Substitutions in a minibinder against a HEPN domain-containing protein

The target is a HEPN domain-containing protein from Actinomycetota.

Target sequence: MSWAPGREAILGMIERHHLVIVVASSDLARSLLAQADEALETASEAALAERWYSAYANLWDGVRKALSALLQAQGLRPTRTGGHLAVEQAAVAQFTGSMGVLLRPVPRMRSTRNDAEYPDPDTQMQPARVLADLGMARDLVEACGKVLPHLTVFQR

Starting binder sequence: MEEIRRQVRSLFERLIAVAGPHRRMHRAHYANFLASLEAASLAGLRIFHAVLTVLLVRARERHRERVRNGLPDTDPD

The two are predicted to dock like this:
């Protein structure tokens, strides 16, 4: 049985070669979630050390890996052309109905992470933003972990 | 399937009760949720259940913090 929400969007991404169908792997998906948890622990440690840019890079890595875990359980993977944006687009297309509150900050988190790699004097990393987004990232990763066992393999 | 559908509806109603007055839940959003709930597969219902559980815990903690701090009981959109 296929996951129905967002099916047309997923097929479009496959047609454009932003996503590919692969053999689904629960083991790889769980490994990605474990890596996401580790990234959030690292982000927490960096934030405690007041290393705000490092903390943000790690919290974003955790978010990205958790969303990738959902796709891997479905037998989907981004291509180089699709990149991490394809992961975000696929997750939003399929899970906005159920996870929309948790997914809504993700595009802004990506933008914040991108800005942190190319610092601008007018866009300094704010500690309060890092701490708030870390909390949101933890909630998202937890939800992904609870969702993962219930996903079905994507079928064309 | 009816039991998990009932559980999901209960979680949603409890979430609205904790956060609804300050989240500005519109009648259309409630109706759309109910329609999605009725159309959901078993896998979809389990996903709804998992997500609503996380959201309810979060909403209850935000509510307790507001009460503890004497702040208005409001949520950001």
């Amino acid at each position: 049985m296929s996951w129905a929400p967002g099916r047309e969007a997923i097929l479009g991404m496959i047609e454009r070669h932003h996503l590919v169908i692969v053999v689904a792997s629960s083991d790889l998906a769980r490994s990605l979630l474990a890596q996401a948890d580790e990234a959030l622990e690292t982000a927490s440690e960096a934030a405690l050390a007041e290393r705000w840019y490092s903390a943000y890079a790690n919290l974003w890595d955790g978010v990205r890996k958790a969303l990738s875990a959902l796709l891997q359980a479905q037998g989907l993977r981004p291509t180089r052309t699709g990149g991490h944006l394809a992961v975000e687009q696929a997750a939003v297309a399929q899970f906005t109905g159920s996870m929309g509150v948790l997914l809504r900050p993700v595009p802004r988190m990506r933008s914040t992470r991108n800005d942190a790699e190319y610092p601008d004097p007018d866009t300094q990393m704010q500690p309060a933003r890092v701490l708030a987004d870390l909390g949101m990232a933890r909630d998202l990763v937890e939800a992904c972990g609870k969702v993962l066992p219930h996903l079905t393999v994507f079928q064309r | 399937m009816e039991e998990i559908r009932r559980q999901v509806r209960s979680l949603f109603e409890r979430l609205i009760a904790v956060a609804g007055p300050h989240r500005r839940m519109h009648r259309a959003h409630y109706a759309n949720f109910l329609a999605s709930l009725e159309a959901a597969s078993l896998a979809g219902l389990r996903i709804f259940h998992a997500v609503l559980t996380v959201l309810l815990v979060r909403a209850r903690e935000r509510h307790r913090e507001r009460v503890r701090n004497g702040l208005p009981d409001t949520d950001p959109d």

Every structure and outcome here comes from a computational prediction, and none has been measured in an experiment.

Trial 1 makes A43F+F48L in the starting design, our template until something improves on it, and the model finds the variant far less likely to bind. Both positions lie in the binder's third helix, where A43 grazes target W3 and H150 and F48 rests against target G97 and S98. The variant cannot be placed reliably on the target. Added bulk at 43 or the loss of the ring at 48 could be responsible, but the pair does not separate them.

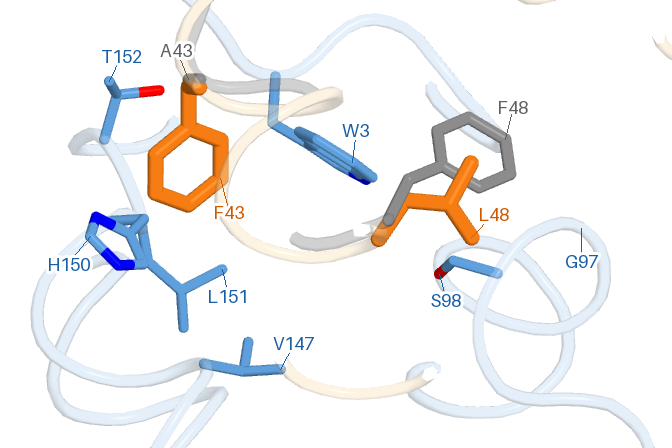
A43F+F48L laid onto the template's pose, with old side chains in gray, new ones in orange, and target residues including W3, G97, S98 and H150 in blue. Each close-up shows one of several predicted models, with close polar atoms joined by dashes; only those that persist from model to model count as bonds in the text.

Trial 2, N32D+V54F, is predicted to be more likely to bind. Position 32, in the binder's second helix, has no consistent target contact as either residue. In the third helix, V54 lies against target E142, A143 and K146, and phenylalanine keeps these while reaching D139. Elsewhere, binder M25 and H26 settle against target V101 as L55 leaves it, and binder H29 gains a hydrogen bond to the backbone of target T96. Better coverage of the target helix by the ring is a plausible cause, though neither change is tested alone. Both are carried into the new template.

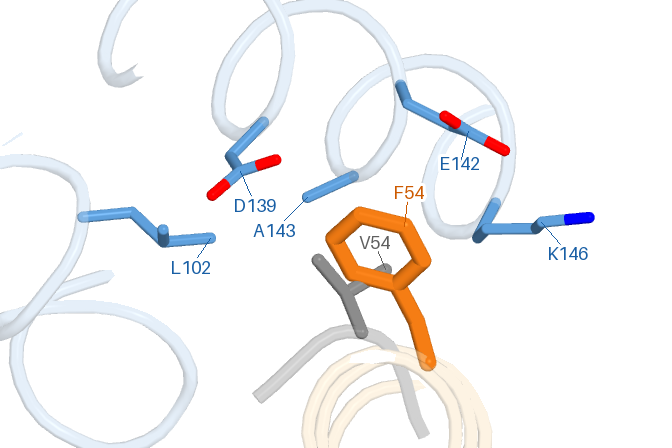
V54F with target L102, D139, E142, A143 and K146.

Trial 3 introduces R46E+R58H, which makes binding far less likely in the model. In the template's third helix, R46 leans on target H150 and R58 forms a salt bridge with target D139. The substitutions reverse one charge and largely remove the other, and no dependable binding pose emerges. Either loss might be enough.

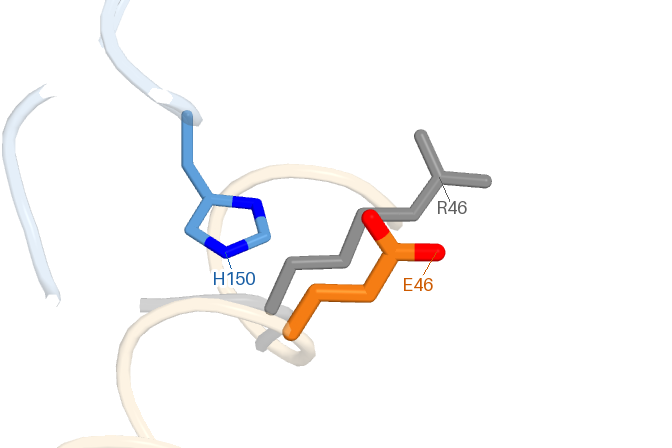
R46E beside target H150.

Trial 4, A43Q, leaves the predicted likelihood of binding about the same. Where alanine only brushes the target, glutamine lies against W3 and forms hydrogen bonds to T152 and the backbone of H150, while binder H29 loses its bond to target T96. There is evidently room for a longer side chain, but the new bonds may do little more than replace those made with water. The template keeps A43.

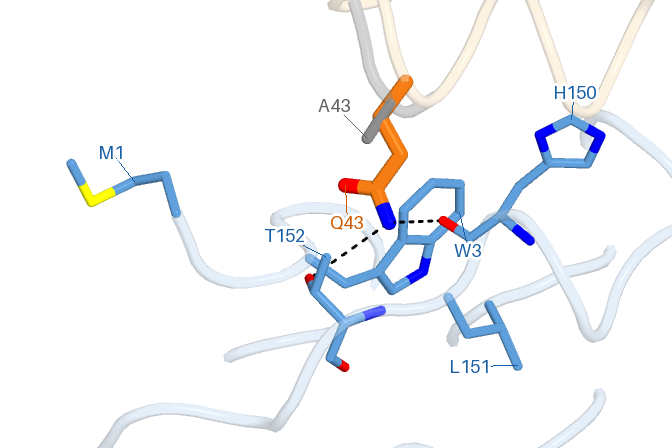
A43Q among target M1, W3, H150, L151 and T152.

With R58F in trial 5, the model rates the binder far less likely to bind. Phenylalanine offers bulk but no charge to pair with target D139, and the variant finds no convincing position on the target. Since this is a single substitution, it points to the arginine, and probably its salt bridge, as an important support for the interface.

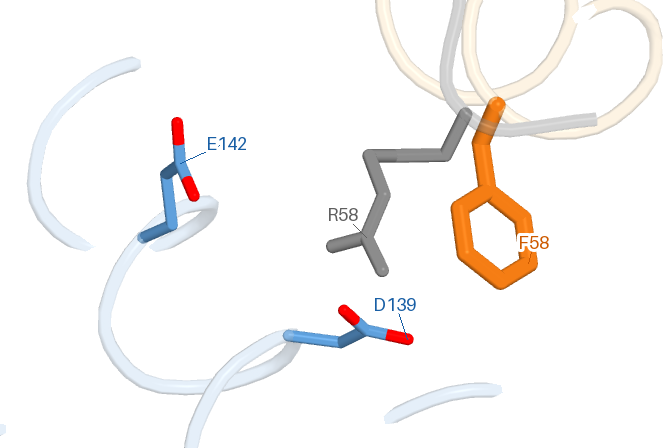
R58F laid onto the template's pose, near target D139 and E142.

Trial 6 tests L55F, and predicted binding becomes far less likely. L55, in the binder's third helix, sits against target L102, whereas with phenylalanine the model cannot settle on a complex. Both side chains are hydrophobic, so the likely trouble is shape, with a broad, rigid ring in a space that suits leucine.

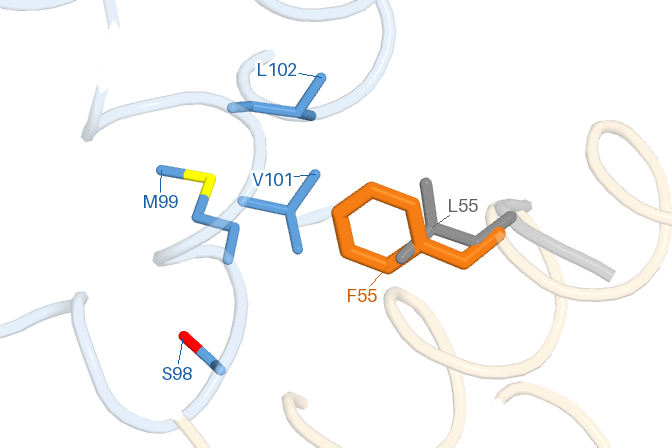
L55F with target S98, M99, V101 and L102.

Trial 7, R46Y, is far less likely to bind by the model. Tyrosine lies against target H150 just as arginine does, so the contacts do not explain the drop. The arginine's positive charge or flexibility may matter, which would also fit the earlier variant containing R46E.

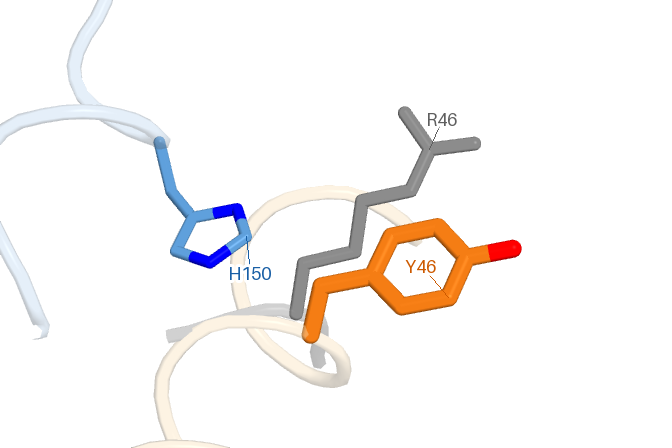
R46Y next to target H150.

Trial 8 combines A43I+R58Q, giving a design the model considers far less likely to bind. Isoleucine rests on target T152 in place of alanine's light contact with W3 and H150, and binder H29 loses its bond to target T96. Glutamine at 58 still reaches target D139, but with a neutral hydrogen bond instead of a salt bridge. Given R58F, the missing charge is the natural suspect, although the isoleucine may contribute.

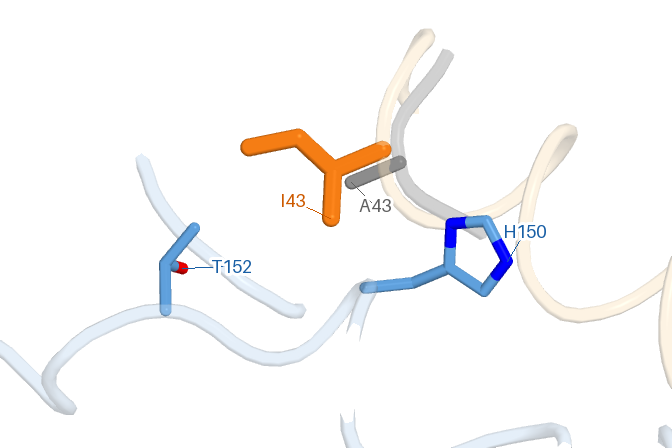
A43I with target H150 and T152.

In trial 9, H29T+R62Y makes the design far less likely to bind, as modelled. H29, in the binder's second helix, hydrogen-bonds to the backbone of target T96 and G97 and nestles against T96, G100 and V101. R62, in the third helix, only skims target D139. The variant has no trustworthy pose. Threonine is probably too short to stand in for histidine, but its effect cannot be separated from the tyrosine's.

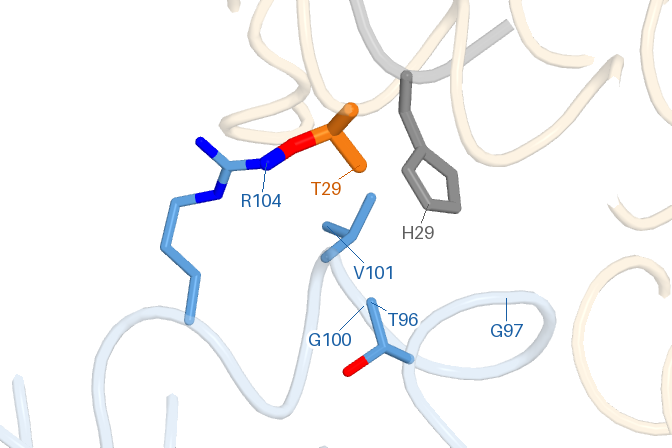
H29T with target T96, G97, G100, V101 and R104.

Trial 10 makes S41D, and the model sees binding as about equally likely. This binder loop residue grazes target S2 as serine, and M1 and S2 as aspartate. A position so marginal can presumably take a charge and leave it in solvent. The substitution is not kept.

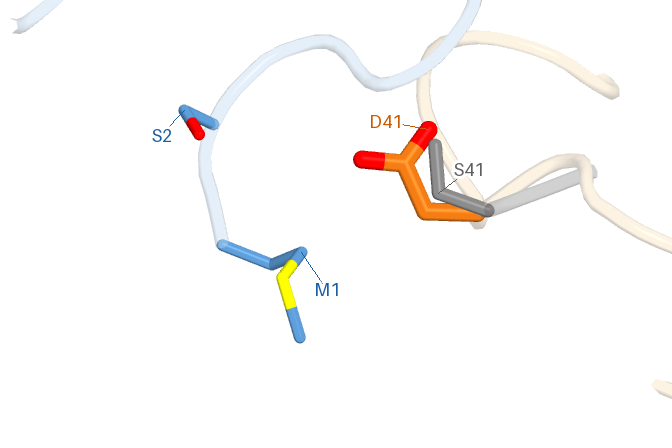
S41D near target M1 and S2.

Trial 11, L55I, comes out far less likely to bind in the prediction. Leucine contacts target L102, while isoleucine touches M99 and V101 as well, and binder S41 now meets target M1. However, binder H29 comes away from target V101 and binder A50 from target K146. Branching next to the backbone may disturb how the helices sit, so that touching more neighbors locally gives a poorer fit overall.

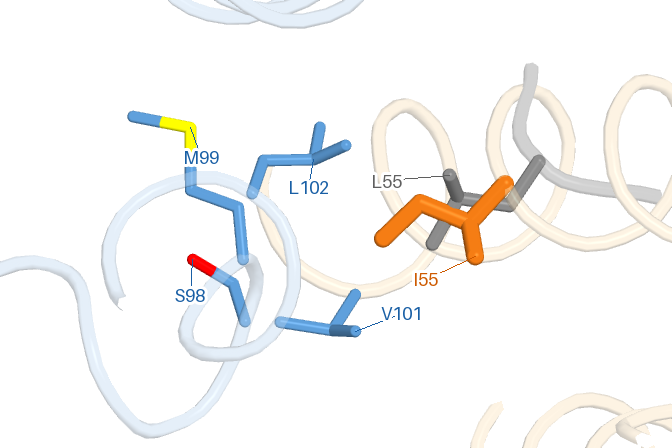
L55I with target S98, M99, V101 and L102.

Trial 12 brings in R58E, and by the model binding is far less likely. The salt bridge to target D139 gives way to a carboxylate close to both D139 and E142. Repulsion is the straightforward reading, and together with the other substitutions at 58 it suggests that this acidic patch needs a positive partner.

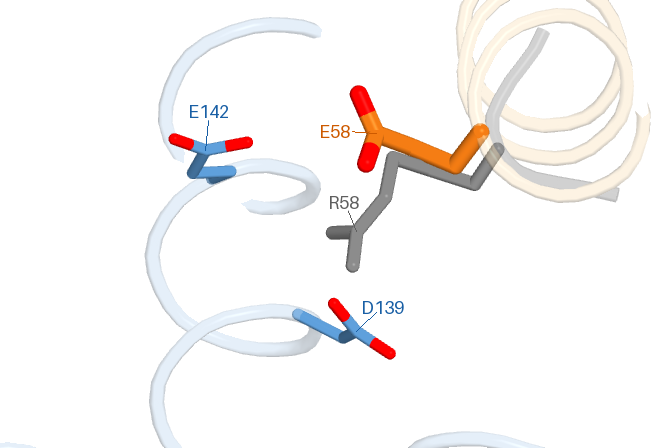
R58E beside target D139 and E142.

After R62H in trial 13, the design is predicted to be about as likely to bind as the template. The faint contact with target D139 disappears. Binder H22 picks up target V101, while binder H29 loses both V101 and its bond to target T96. Unlike R58 a helical turn away, R62 seems too peripheral for its charge to matter much. The template is unchanged.

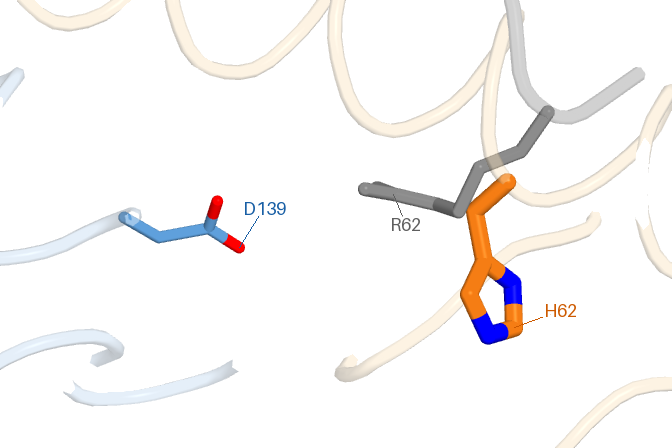
R62H with target D139.

Trial 14 substitutes I47R, which the model judges far less likely to bind. I47, in the binder's third helix, is tucked against target W3, V147 and H150, and the arginine variant yields no reliable complex. This largely nonpolar patch probably cannot repay the cost of taking a long, charged side chain out of water.

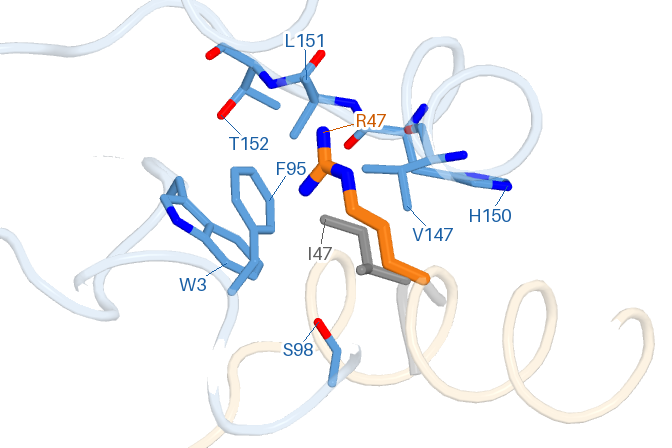
I47R laid onto the template's pose, with target residues including W3, F95, V147, H150 and L151.

Trial 15 is F54E, and the computed outcome is a design far less likely to bind. The phenylalanine spans target D139, E142, A143 and K146, but with glutamate the binder's placement becomes uncertain. Although target K146 might seem a partner for an acid, the substitution removes the ring's surface and would put negative charge near D139 and E142. Both effects probably count against it.

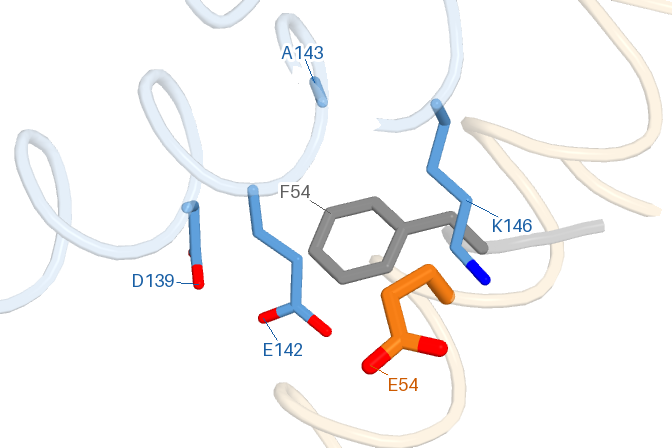
F54E with target D139, E142, A143 and K146.

Trial 16 pairs F48Q+A50G and is less likely to bind, according to the model. Glutamine stays against target G97 and S98 and adds a hydrogen bond to the G97 backbone, while glycine retains only a trace of alanine's contact with target K146. The binder also shifts. Its H22 meets target M136, its M25 moves from target V101 to P105, and its L55 reaches target D139, while its H29 loses the bond to target T96 and its I47 leaves target V147. Lost nonpolar surface or a helix loosened by glycine could each explain the result.

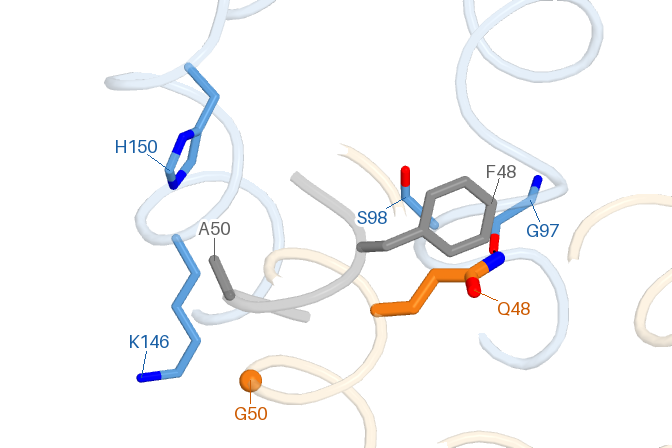
F48Q+A50G with target G97, S98, K146 and H150.

Trial 17, F54W+L55I, leaves the binder far less likely to bind in the model. In the template these neighbors cover target D139, E142, A143 and K146 on one side and L102 on the other, and the variant cannot be positioned with confidence. L55I alone already causes a large drop, so we learn little about whether tryptophan fits at 54.

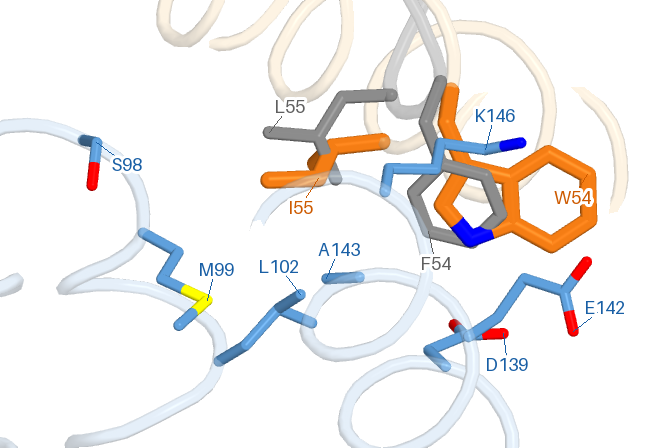
F54W+L55I with target residues including L102, D139, E142, A143 and K146.

For S36T in trial 18, the prediction is that binding is less likely. Serine in this binder loop only brushes target G97, whereas threonine sits firmly against it. That closer contact does not account for the decline, though the extra methyl group might constrain the loop.

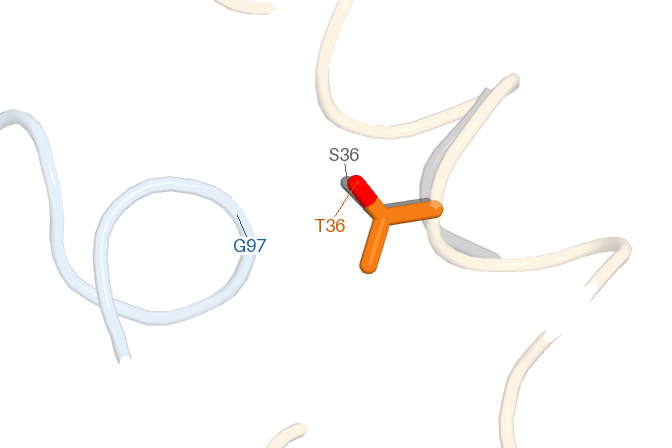
S36T next to target G97.

Trial 19 makes L37E, and the model finds the design far more likely to bind. Leucine at this loop position has no persistent contact with the target, while glutamate lies against P5. Binder H29 exchanges its hydrogen bond to the backbone of target T96 for one to S98, and binder F33 closes onto target G97 and S98. Meanwhile binder H26 leaves target V101 and binder F48 leaves target G97. The glutamate forms no salt bridge, so the benefit may be indirect, with a polar residue helping the loop and second helix seat differently. L37E joins the template.

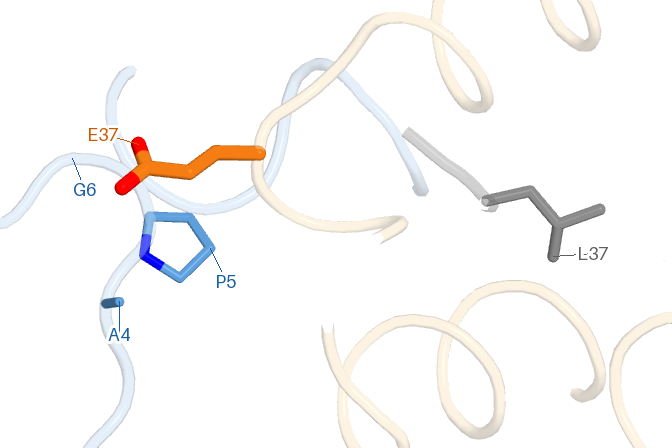
L37E, with the previous binder laid onto the new pose, near target A4, P5 and G6.

The best design overall carries N32D+L37E+V54F. By the model it is far more likely to bind than the starting design, and its interface is predicted with confidence.

Final binder sequence: MEEIRRQVRSLFERLIAVAGPHRRMHRAHYADFLASEEAASLAGLRIFHAVLTFLLVRARERHRERVRNGLPDTDPD

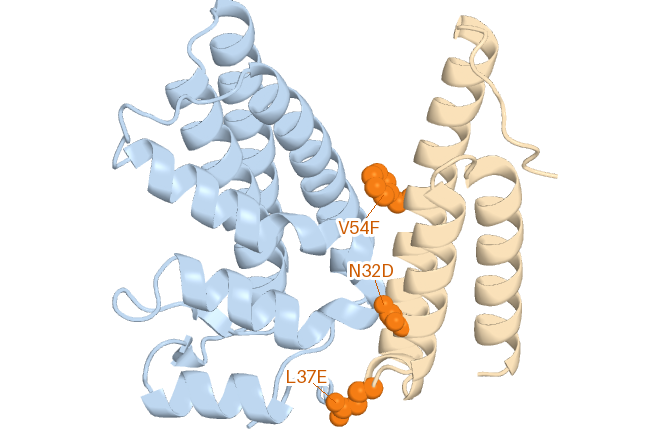
The whole final complex, with the target in pale blue, the binder in pale orange, and the side chains of N32D+L37E+V54F as orange spheres.

Against this target, the predictions favor a mostly nonpolar face on the binder's third helix, flanked by arginines. Position 47 suits a hydrophobic side chain against target W3, V147, H150 and L151. Binder F48 and V51 cover target S98, and binder A50 meets target K146. Phenylalanine at 54 lies across target D139, E142 and A143, although its gain is seen only together with N32D. Position 55, which ends up against target V101, prefers leucine to either isoleucine or phenylalanine. At the flanks, arginine is favored at 58 for salt bridges to target D139 and E142, and at 46 against target H150.

The binder's second helix and the following loop hold the target's stretch from F95 to V101. Binder H29 hydrogen-bonds to the backbone of target G97, S98 and G100, with binder M25 and F33 supplying nonpolar contact. Glutamate is strongly preferred to leucine at 37, beside target P5. In the final model, binder E38 lies against target W3, P5 and F95 and bonds to the backbone of T96, G97 and S98 and to the S98 side chain. Like M25, F33 and V51, it is never substituted, so its importance is inferred from the structure alone.

The predictions argue against acids at binder positions 54 and 58, arginine at 47, replacing R46 or R58, and even conservative changes such as L55I and S36T. Peripheral substitutions such as S41D, A43Q and R62H are tolerated but bring no predicted gain, and added contacts alone are a poor guide to what this target favors.